Interviewer: A glutamate sits on one of the target's strands, an acidic side chain with leucines and valines for neighbours. What protein is this, and what faces it?

Designer: It is a 4'-phosphopantetheinyl transferase domain-containing protein from Enterococcus, possibly just one domain, faced by an antibody Fv. Every structure and binding effect here is a computed prediction, at best a reasonable guess, and none is measured.

Interviewer: The target sequence is: MMDEAIIILKEQVGITTQETDWGFESVTAEREELDPTIIKVTNTDLPKLVLTHLYLYVEQESGKDFVVYFITDTTSSCEYTRGILVEGKLHWYSYGESHD

The starting Fv is: VH: EVQLQESGPSLVKPSQTLSLTCSVTGDSIRRYLGSWIRKFPGNKLEYMGYIRITGKTYYHPSLKSRISITRDTSKNQYYLQLNSVTTEDTATYYCARDDFDYWGQGTSVTVSS VL: DIVLTQSPATLSVTPGDSVSLSCRASQSVEYFLHWYQQKSHESPRLLIKYIGTLASGIPSRFSGSGSGTDFTLSINSVETEDFGMYFCQQSLTSSLTFGGGTKLEIK

The predicted pose of the binder on its target:
Amino acid sequence: MMDEAIIILKEQVGITTQETDWGFESVTAEREELDPTIIKVTNTDLPKLVLTHLYLYVEQESGKDFVVYFITDTTSSCEYTRGILVEGKLHWYSYGESHD
Amino acid sequence: EVQLQESGPSLVKPSQTLSLTCSVTGDSIRRYLGSWIRKFPGNKLEYMGYIRITGKTYYHPSLKSRISITRDTSKNQYYLQLNSVTTEDTATYYCARDDFDYWGQGTSVTVSS
Amino acid sequence: DIVLTQSPATLSVTPGDSVSLSCRASQSVEYFLHWYQQKSHESPRLLIKYIGTLASGIPSRFSGSGSGTDFTLSINSVETEDFGMYFCQQSLTSSLTFGGGTKLEIK
């Protein structure tokens, strides 16, 4: 997932980064606890529990926050959605394909 | 070299608000989840809540009505407020970072008249 | 809340003994089970994450095993520095919980 976050940021925002530039956390969440911005763009019913994988890059000069997120099942085998938040606002998103 | 240090009052009167600060050195808190945990007399640990890298918070349901967790990334600090304390809130309070890889030294708080 | 029950409450051993500490969950926590050590007058220290992964800097005499609801922390050849409290903790649910602890003490 770190490699994917690096690629997504480069492709969708044009910023090149290395693994050491990123903060990372994965936390289980009930679907009711998810950021409403992320919920609105999810096109599948989420299970009661999901893993929320967040990757943070802070741009050195501007101090801008870029969060690449992945929402998966608790085994990380099924991905429901991914996206980018810039300063907490949704910039880009995509649906997962694993339920096919 | 990452270090966390809790600070705040050691004695608080019932019904008052407990306010604690966690000061972090050696790395930026902007990149990590921060947590608050307390240990009661008798060695019982209670998870209180966290603040994510996005600034979103989670609070344990038993505390939800009276807890607040915040941060100031420019000062590299986490904060805990616990309202309407009782003697049952007497504990050692810890801050921790990430998946609990780093813990503060703890600060002992007594709630007493 | 998921209740984690640790046994025994106290374990008295001589340095050099090998020991096993039990943690049982009231429902499956999948692989989201972690172990901490807390020595007297110190902060907790992460020993093992996700059942069996040693945290950075933890000696190989510590190991973890189990699945679902039944988990074990093993210490092969206890050293004098290992005496203290041991806690399990689950992170499957956002209401994270700790076990009641096992005290490892010198015989």

Numbering runs sequentially along each chain. Antibody residues are marked VH or VL, and unmarked residues are the target's. What does VH p.Asp101Glu do?

Designer: Predicted binding is unchanged. Neither acid makes a lasting target contact from this CDR-H3 position, so the parent sequence, our best so far, stays.

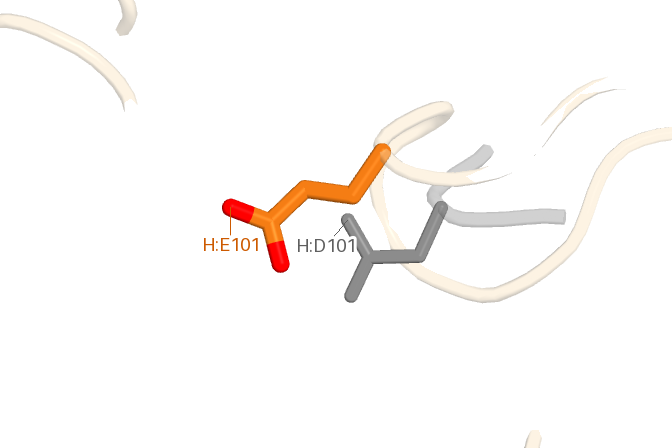
VH p.Asp101Glu has no target residue near enough to draw; close-ups show old side chains in gray, new ones in orange and target residues in blue. The close-ups each come from a single predicted structure, whose polar contacts are dashed; the text goes by what most predictions agree on, which may be fewer bonds.

Interviewer: And nearby, VH p.Asp99Glu?

Designer: It ranks level with the parent sequence and is set aside. Neither side chain engages the target steadily, and a new hydrogen bond from VH Lys56 to the Glu33 backbone brings no evident benefit.

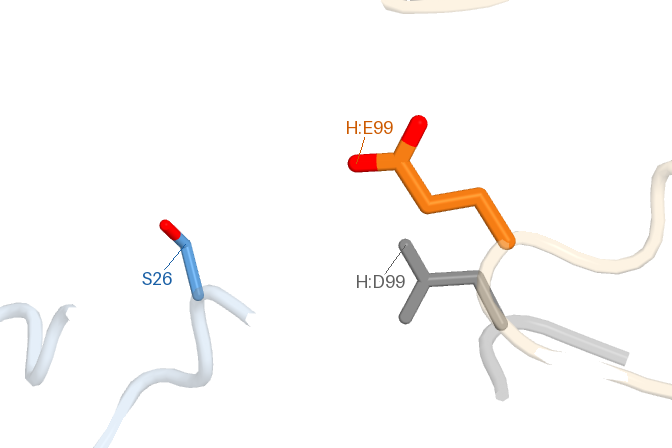
VH p.Asp99Glu is shown with target Ser26.

Interviewer: What about VH p.Ile53Thr, in CDR-H2?

Designer: That ranks worse. Isoleucine packs against Glu25, Leu54 and Leu56, while its backbone hydrogen-bonds to Glu25. Threonine keeps that bond but loses Leu54, and VH Arg31 slips off Gly23. A smaller, more polar side chain probably covers this hydrophobic patch less well.

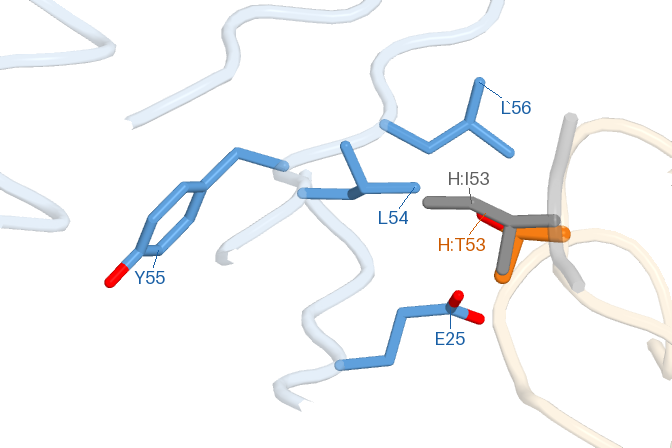
VH p.Ile53Thr is shown with target Glu25, Leu54, Tyr55 and Leu56.

Interviewer: How does VL p.Glu30His fare?

Designer: It is a large predicted loss. This CDR-L1 glutamate hydrogen-bonds to Thr74 in a target loop. Histidine may lack the reach or charge for that role, but the variant has no reliable placement on the target, so the cause is uncertain.

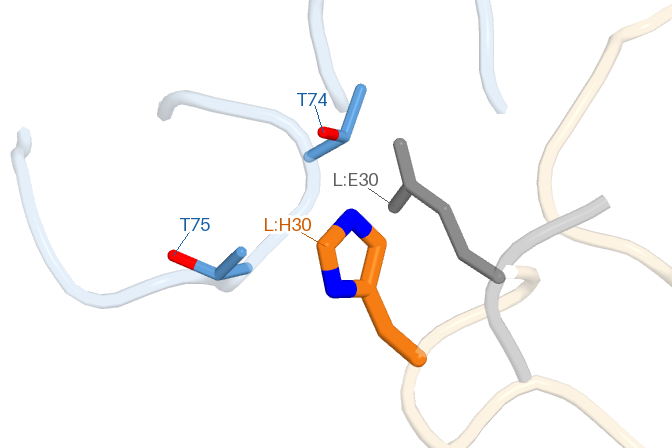
VL p.Glu30His is shown with target Thr74 and Thr75.

Interviewer: Next door, VL p.Tyr31Trp?

Designer: Predicted binding is about the same. Tyrosine's hydrogen bond to the Thr74 backbone gives way to tryptophan resting against Thr75, apparently an even trade. Tyrosine stays.

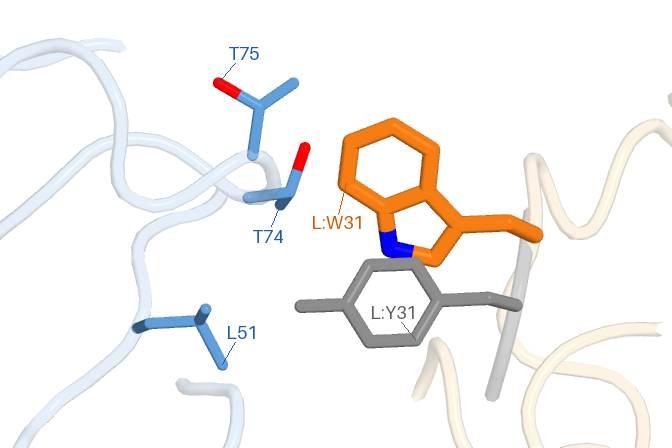
VL p.Tyr31Trp is shown with target Leu51, Thr74 and Thr75.

Interviewer: What happens with VH p.Leu33Asn, in CDR-H1?

Designer: The ranking hardly moves, so leucine is retained. It lies against Glu25, whereas asparagine hydrogen-bonds to it. VH Ile53 picks up Gly23 and Phe24, and VL Tyr31 settles against Thr74, but VH Arg52 loses its packing on Val27 and Leu54 and a hydrogen bond to Thr52. These shifts may cancel.

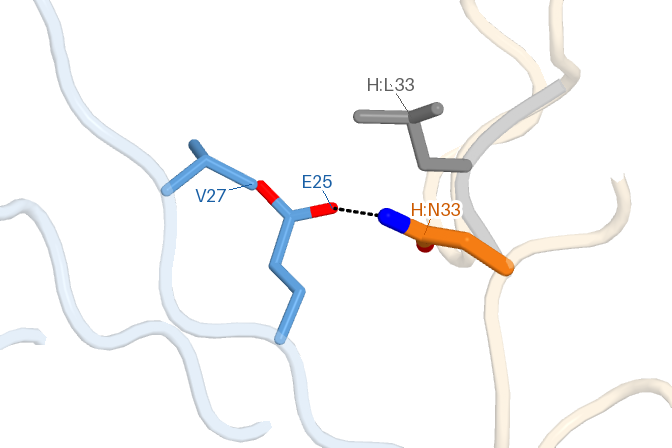
VH p.Leu33Asn is shown with target Glu25 and Val27.

Interviewer: And VH p.Arg30His together with VH p.Ile53Arg?

Designer: Predicted binding is far weaker. In the parent sequence, VH Arg30 leans on Val58 and VH Ile53 covers the leucine patch. The variant has no dependable docking position, and this pair alone cannot tell us which replacement is responsible.

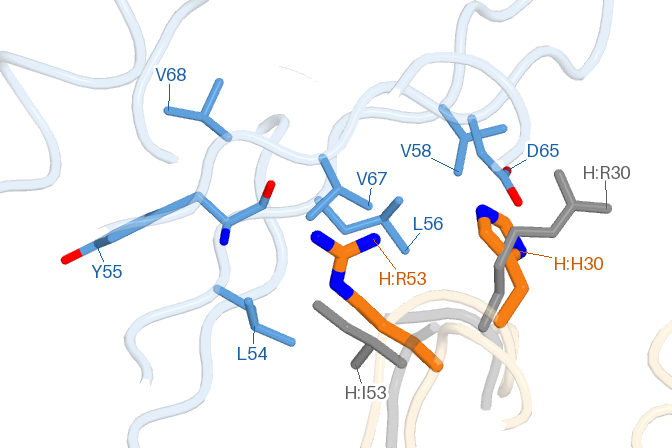
VH p.Arg30His and VH p.Ile53Arg, laid onto the parent's pose, are shown with target Leu54, Tyr55, Leu56, Val58, Asp65, Val67 and Val68.

Interviewer: What does VH p.Tyr58Glu do?

Designer: It makes no clear predicted difference and is not kept. The CDR-H2 tyrosine rests against Glu33, and glutamate puts a like charge there, while VH Arg52 loses touch with Leu54. One might expect a penalty, and the contacts don't explain its absence.

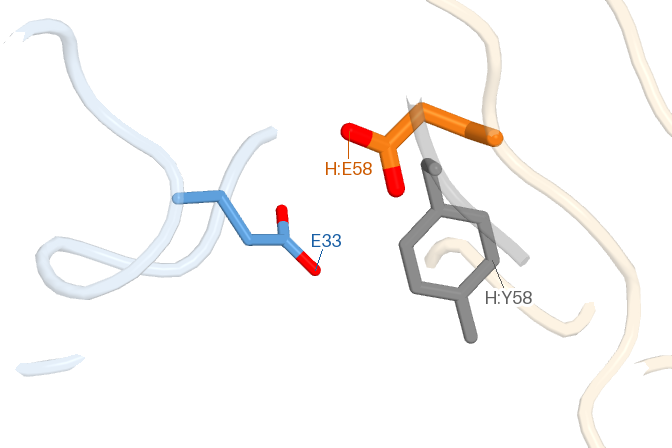
VH p.Tyr58Glu is shown with target Glu33.

Interviewer: How about VH p.Asp98Gly with VL p.Thr93Arg?

Designer: This variant ranks better and becomes the parent sequence. In CDR-H3, the aspartate only grazes Phe24, and glycine has no lasting contact. In CDR-L3, threonine brushes Thr28, while arginine also reaches lightly to Glu30 and Leu49. VH Lys56 gains a hydrogen bond to the Glu33 backbone. Shedding an acid and adding a base plausibly suits this acidic surface, but neither replacement can be credited alone.

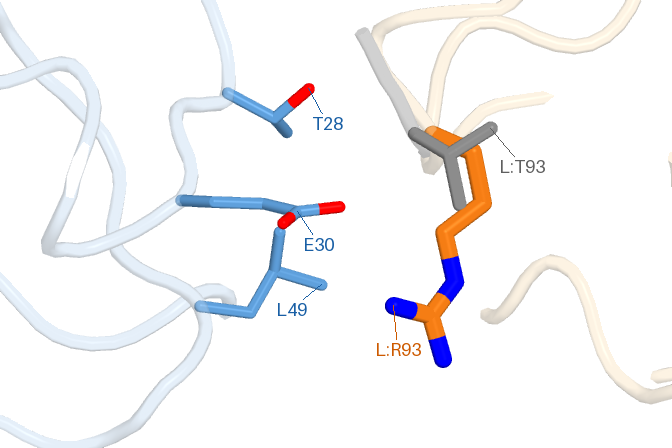
VL p.Thr93Arg is shown with target Thr28, Glu30 and Leu49.

Interviewer: Then VL p.Leu96Tyr, also in CDR-L3?

Designer: It is predicted to boost binding, and joins the parent sequence. Leucine has no steady contact, while tyrosine just reaches Val27. VL Arg93 now forms a salt bridge with the target's Glu30, although VL Ser94 loses its hydrogen bond to Glu33. The larger ring may help indirectly, by repositioning the loop.

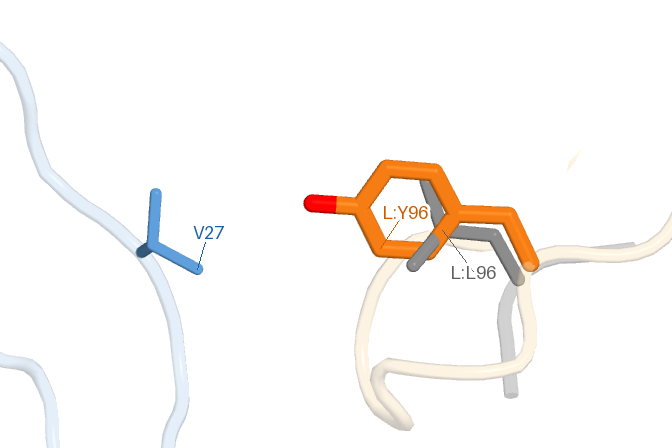
VL p.Leu96Tyr is shown with target Val27.

Interviewer: What follows from VL p.Phe32Leu?

Designer: A poorer predicted binder. The CDR-L1 phenylalanine sits against Thr28, Leu51 and Thr74. Leucine loses Leu51 and only skims the threonines, and new packing of VL Arg93 on Leu49 does not make up for it. The broad ring seems necessary to span this space.

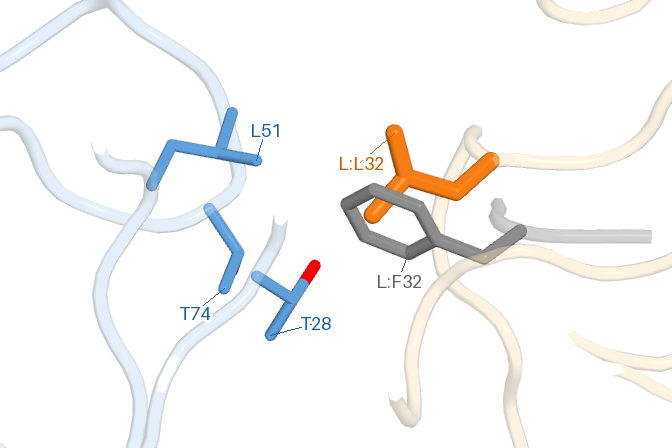
VL p.Phe32Leu is shown with target Thr28, Leu51 and Thr74.

Interviewer: And VH p.Leu33Thr combined with VL p.Arg93Lys?

Designer: The pair is predicted to diminish binding. Threonine swaps packing on Glu25 for a hydrogen bond. Lysine keeps the positive charge but misses the salt bridge to Glu30, merely brushing Thr28 and Leu49. A backbone hydrogen bond between VH Arg31 and Phe24 also goes. The missing bridge is a plausible cause, but either replacement could contribute.

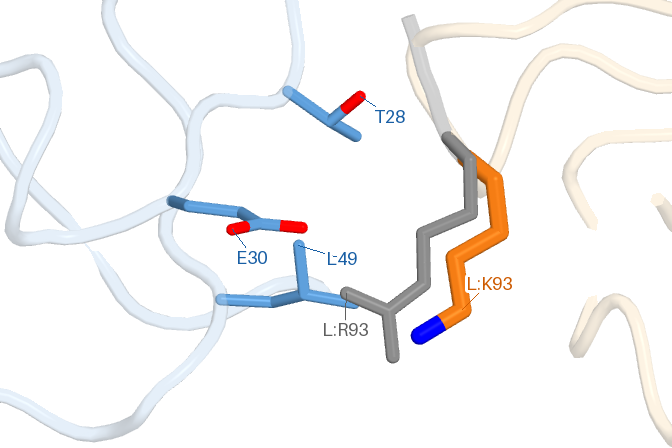
VL p.Arg93Lys is shown with target Thr28, Glu30 and Leu49.

Interviewer: Where does VL p.Leu92Glu land?

Designer: It ranks far worse. The backbone hydrogen bond to Thr28 survives, but leucine's packing on Leu49 is gone. VL Arg93 leaves its salt bridge and lies against Leu49, while VL Ser94 gains a hydrogen bond to the Thr28 backbone. An acid probably fits badly beside a leucine on an already negative surface.

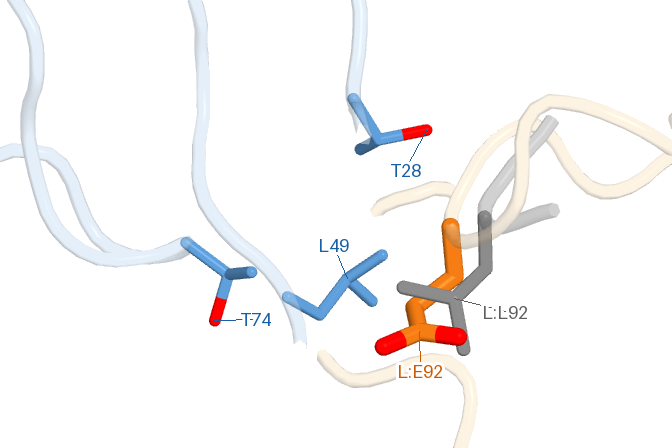
VL p.Leu92Glu is shown with target Thr28, Leu49 and Thr74.

Interviewer: What about VH p.Leu33Val?

Designer: Predicted binding is weaker. The shorter valine scarcely reaches Glu25, where leucine packs. Since asparagine was tolerated in an earlier parent sequence, engaging Glu25 may matter more than being hydrophobic, and branching close to the backbone may fit poorly.

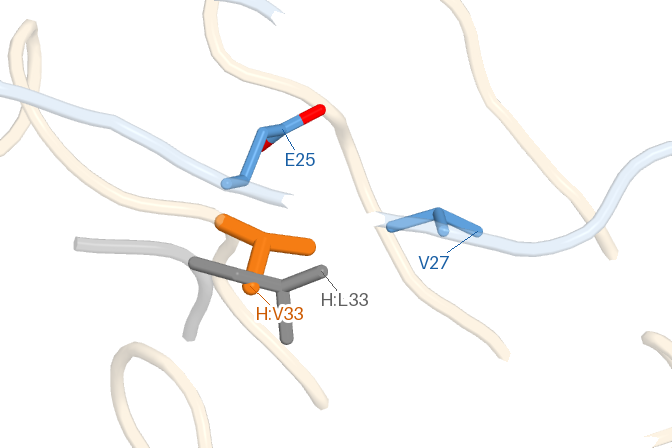
VH p.Leu33Val is shown with target Glu25 and Val27.

Interviewer: And VH p.Ile53Arg on its own?

Designer: The predicted loss is large. Isoleucine's fit against Glu25, Leu54 and Leu56 gives way to no trustworthy arrangement at all. This replacement could therefore account for the earlier paired result, though that does not clear VH p.Arg30His.

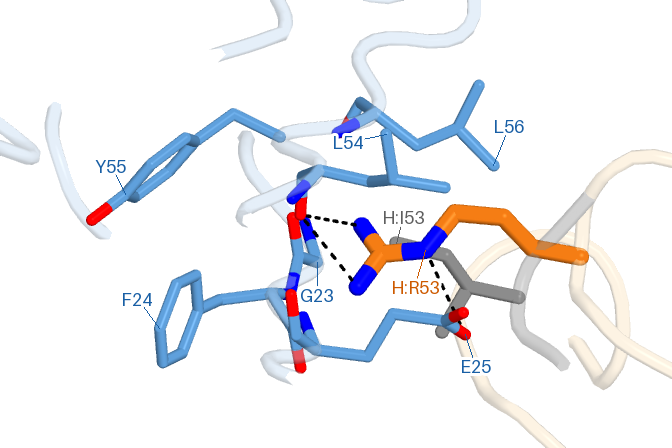
VH p.Ile53Arg is shown with target Gly23, Phe24, Glu25, Leu54, Tyr55 and Leu56.

Interviewer: Does VH p.Ile53Lys behave differently?

Designer: It too is a far poorer predicted binder, and its position on the target is unresolved. Despite Glu25 nearby, a long, charged side chain seems a bad substitute for isoleucine against the leucines. With the threonine result, that suggests a need for hydrophobic bulk.

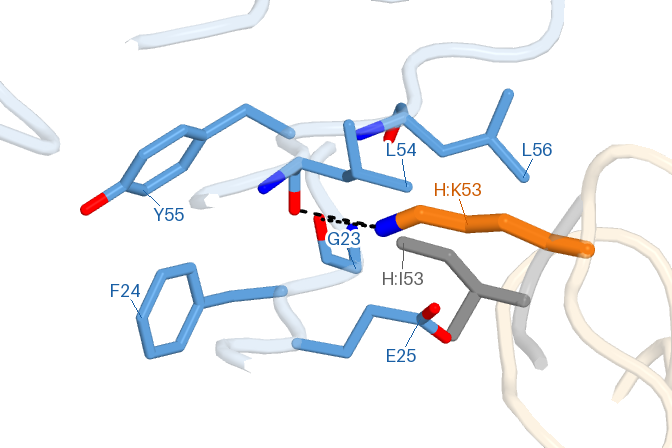
VH p.Ile53Lys is shown with target Gly23, Phe24, Glu25, Leu54, Tyr55 and Leu56.

Interviewer: Beside it in CDR-H2, what does VH p.Arg52Trp do?

Designer: It ranks much worse. Arginine forms a salt bridge with Glu25, hydrogen-bonds to Thr52 and packs against Glu25, Val27 and Leu54. Tryptophan lies on Val27, Thr52 and Leu54 but abandons Glu25. The backbone hydrogen bonds from VH Ile53 to Glu25 and VH Arg31 to Phe24 disappear, although VH Leu33 gains one to Glu25. The rigid ring may push the loops out of register with the strand.

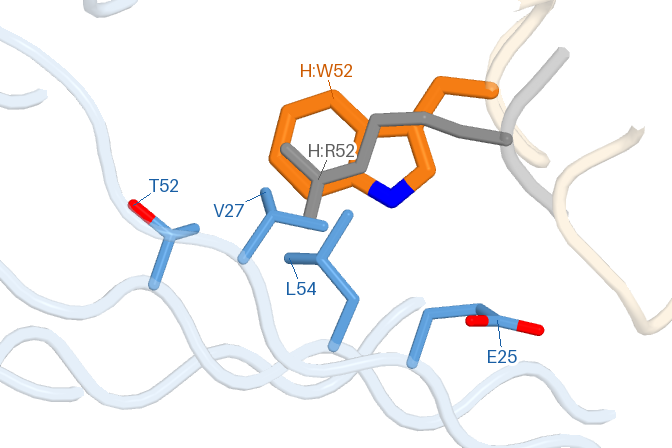
VH p.Arg52Trp is shown with target Glu25, Val27, Thr52 and Leu54.

Interviewer: And VH p.Arg52Ser?

Designer: That is a predicted gain, and it is carried forward. Serine gives up arginine's salt bridge, packing and bond to Thr52, and simply hydrogen-bonds to Glu25. The salt bridge is thus dispensable in the model. A small polar group may satisfy Glu25 without crowding its neighbours, which would also fit the tryptophan result.

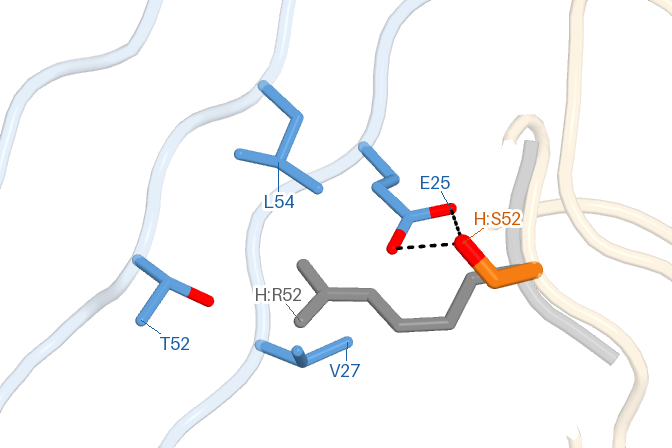
VH p.Arg52Ser is shown with target Glu25, Val27, Thr52 and Leu54.

Interviewer: Which design comes out best overall?

Designer: The one carrying VH p.Arg52Ser, VH p.Asp98Gly, VL p.Thr93Arg and VL p.Leu96Tyr. It ranks far better than the start, and its interface is confidently predicted.

Its sequence is: VH: EVQLQESGPSLVKPSQTLSLTCSVTGDSIRRYLGSWIRKFPGNKLEYMGYISITGKTYYHPSLKSRISITRDTSKNQYYLQLNSVTTEDTATYYCARGDFDYWGQGTSVTVSS VL: DIVLTQSPATLSVTPGDSVSLSCRASQSVEYFLHWYQQKSHESPRLLIKYIGTLASGIPSRFSGSGSGTDFTLSINSVETEDFGMYFCQQSLRSSYTFGGGTKLEIK

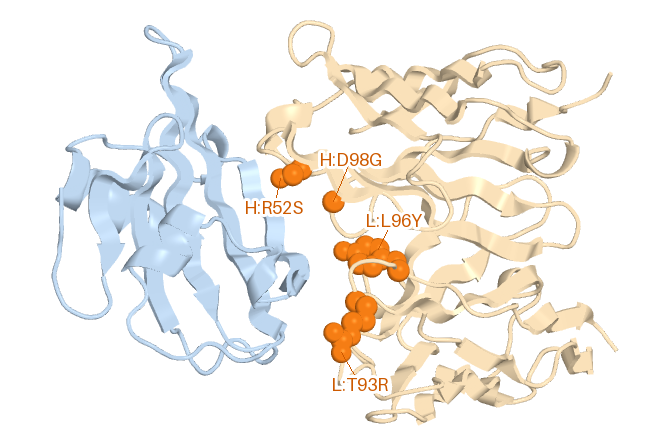
The whole final complex is shown with the target in pale blue, the binder in pale orange and side chains that differ from the start as orange spheres.

Interviewer: So what does this target want from a binder?

Designer: Around Glu25, the predictions favor a small hydrogen-bonding side chain at VH 52, leucine at VH 33, and hydrophobic isoleucine at VH 53 against Leu54 and Leu56. VH Arg31 bonds to the backbone of Thr20, Trp22 and Phe24, though it is never varied.

From VL, they favor glutamate at 30 and an aromatic at 31 by the Thr74 loop, phenylalanine at 32 over Leu51, and leucine at 92 against Leu49. They also favor VL Tyr96 near Val27 and VL Arg93 reaching the target's Glu30, although arginine's benefit is never separated from that of VH Gly98.

They disfavor charge or threonine at VH 53, tryptophan at VH 52, valine at VH 33, histidine at VL 30, a smaller side chain at VL 32 and an acid at VL 92. Acidic as this surface is, the predictions favor positive charge only where it leaves the hydrophobic packing and backbone hydrogen bonds intact.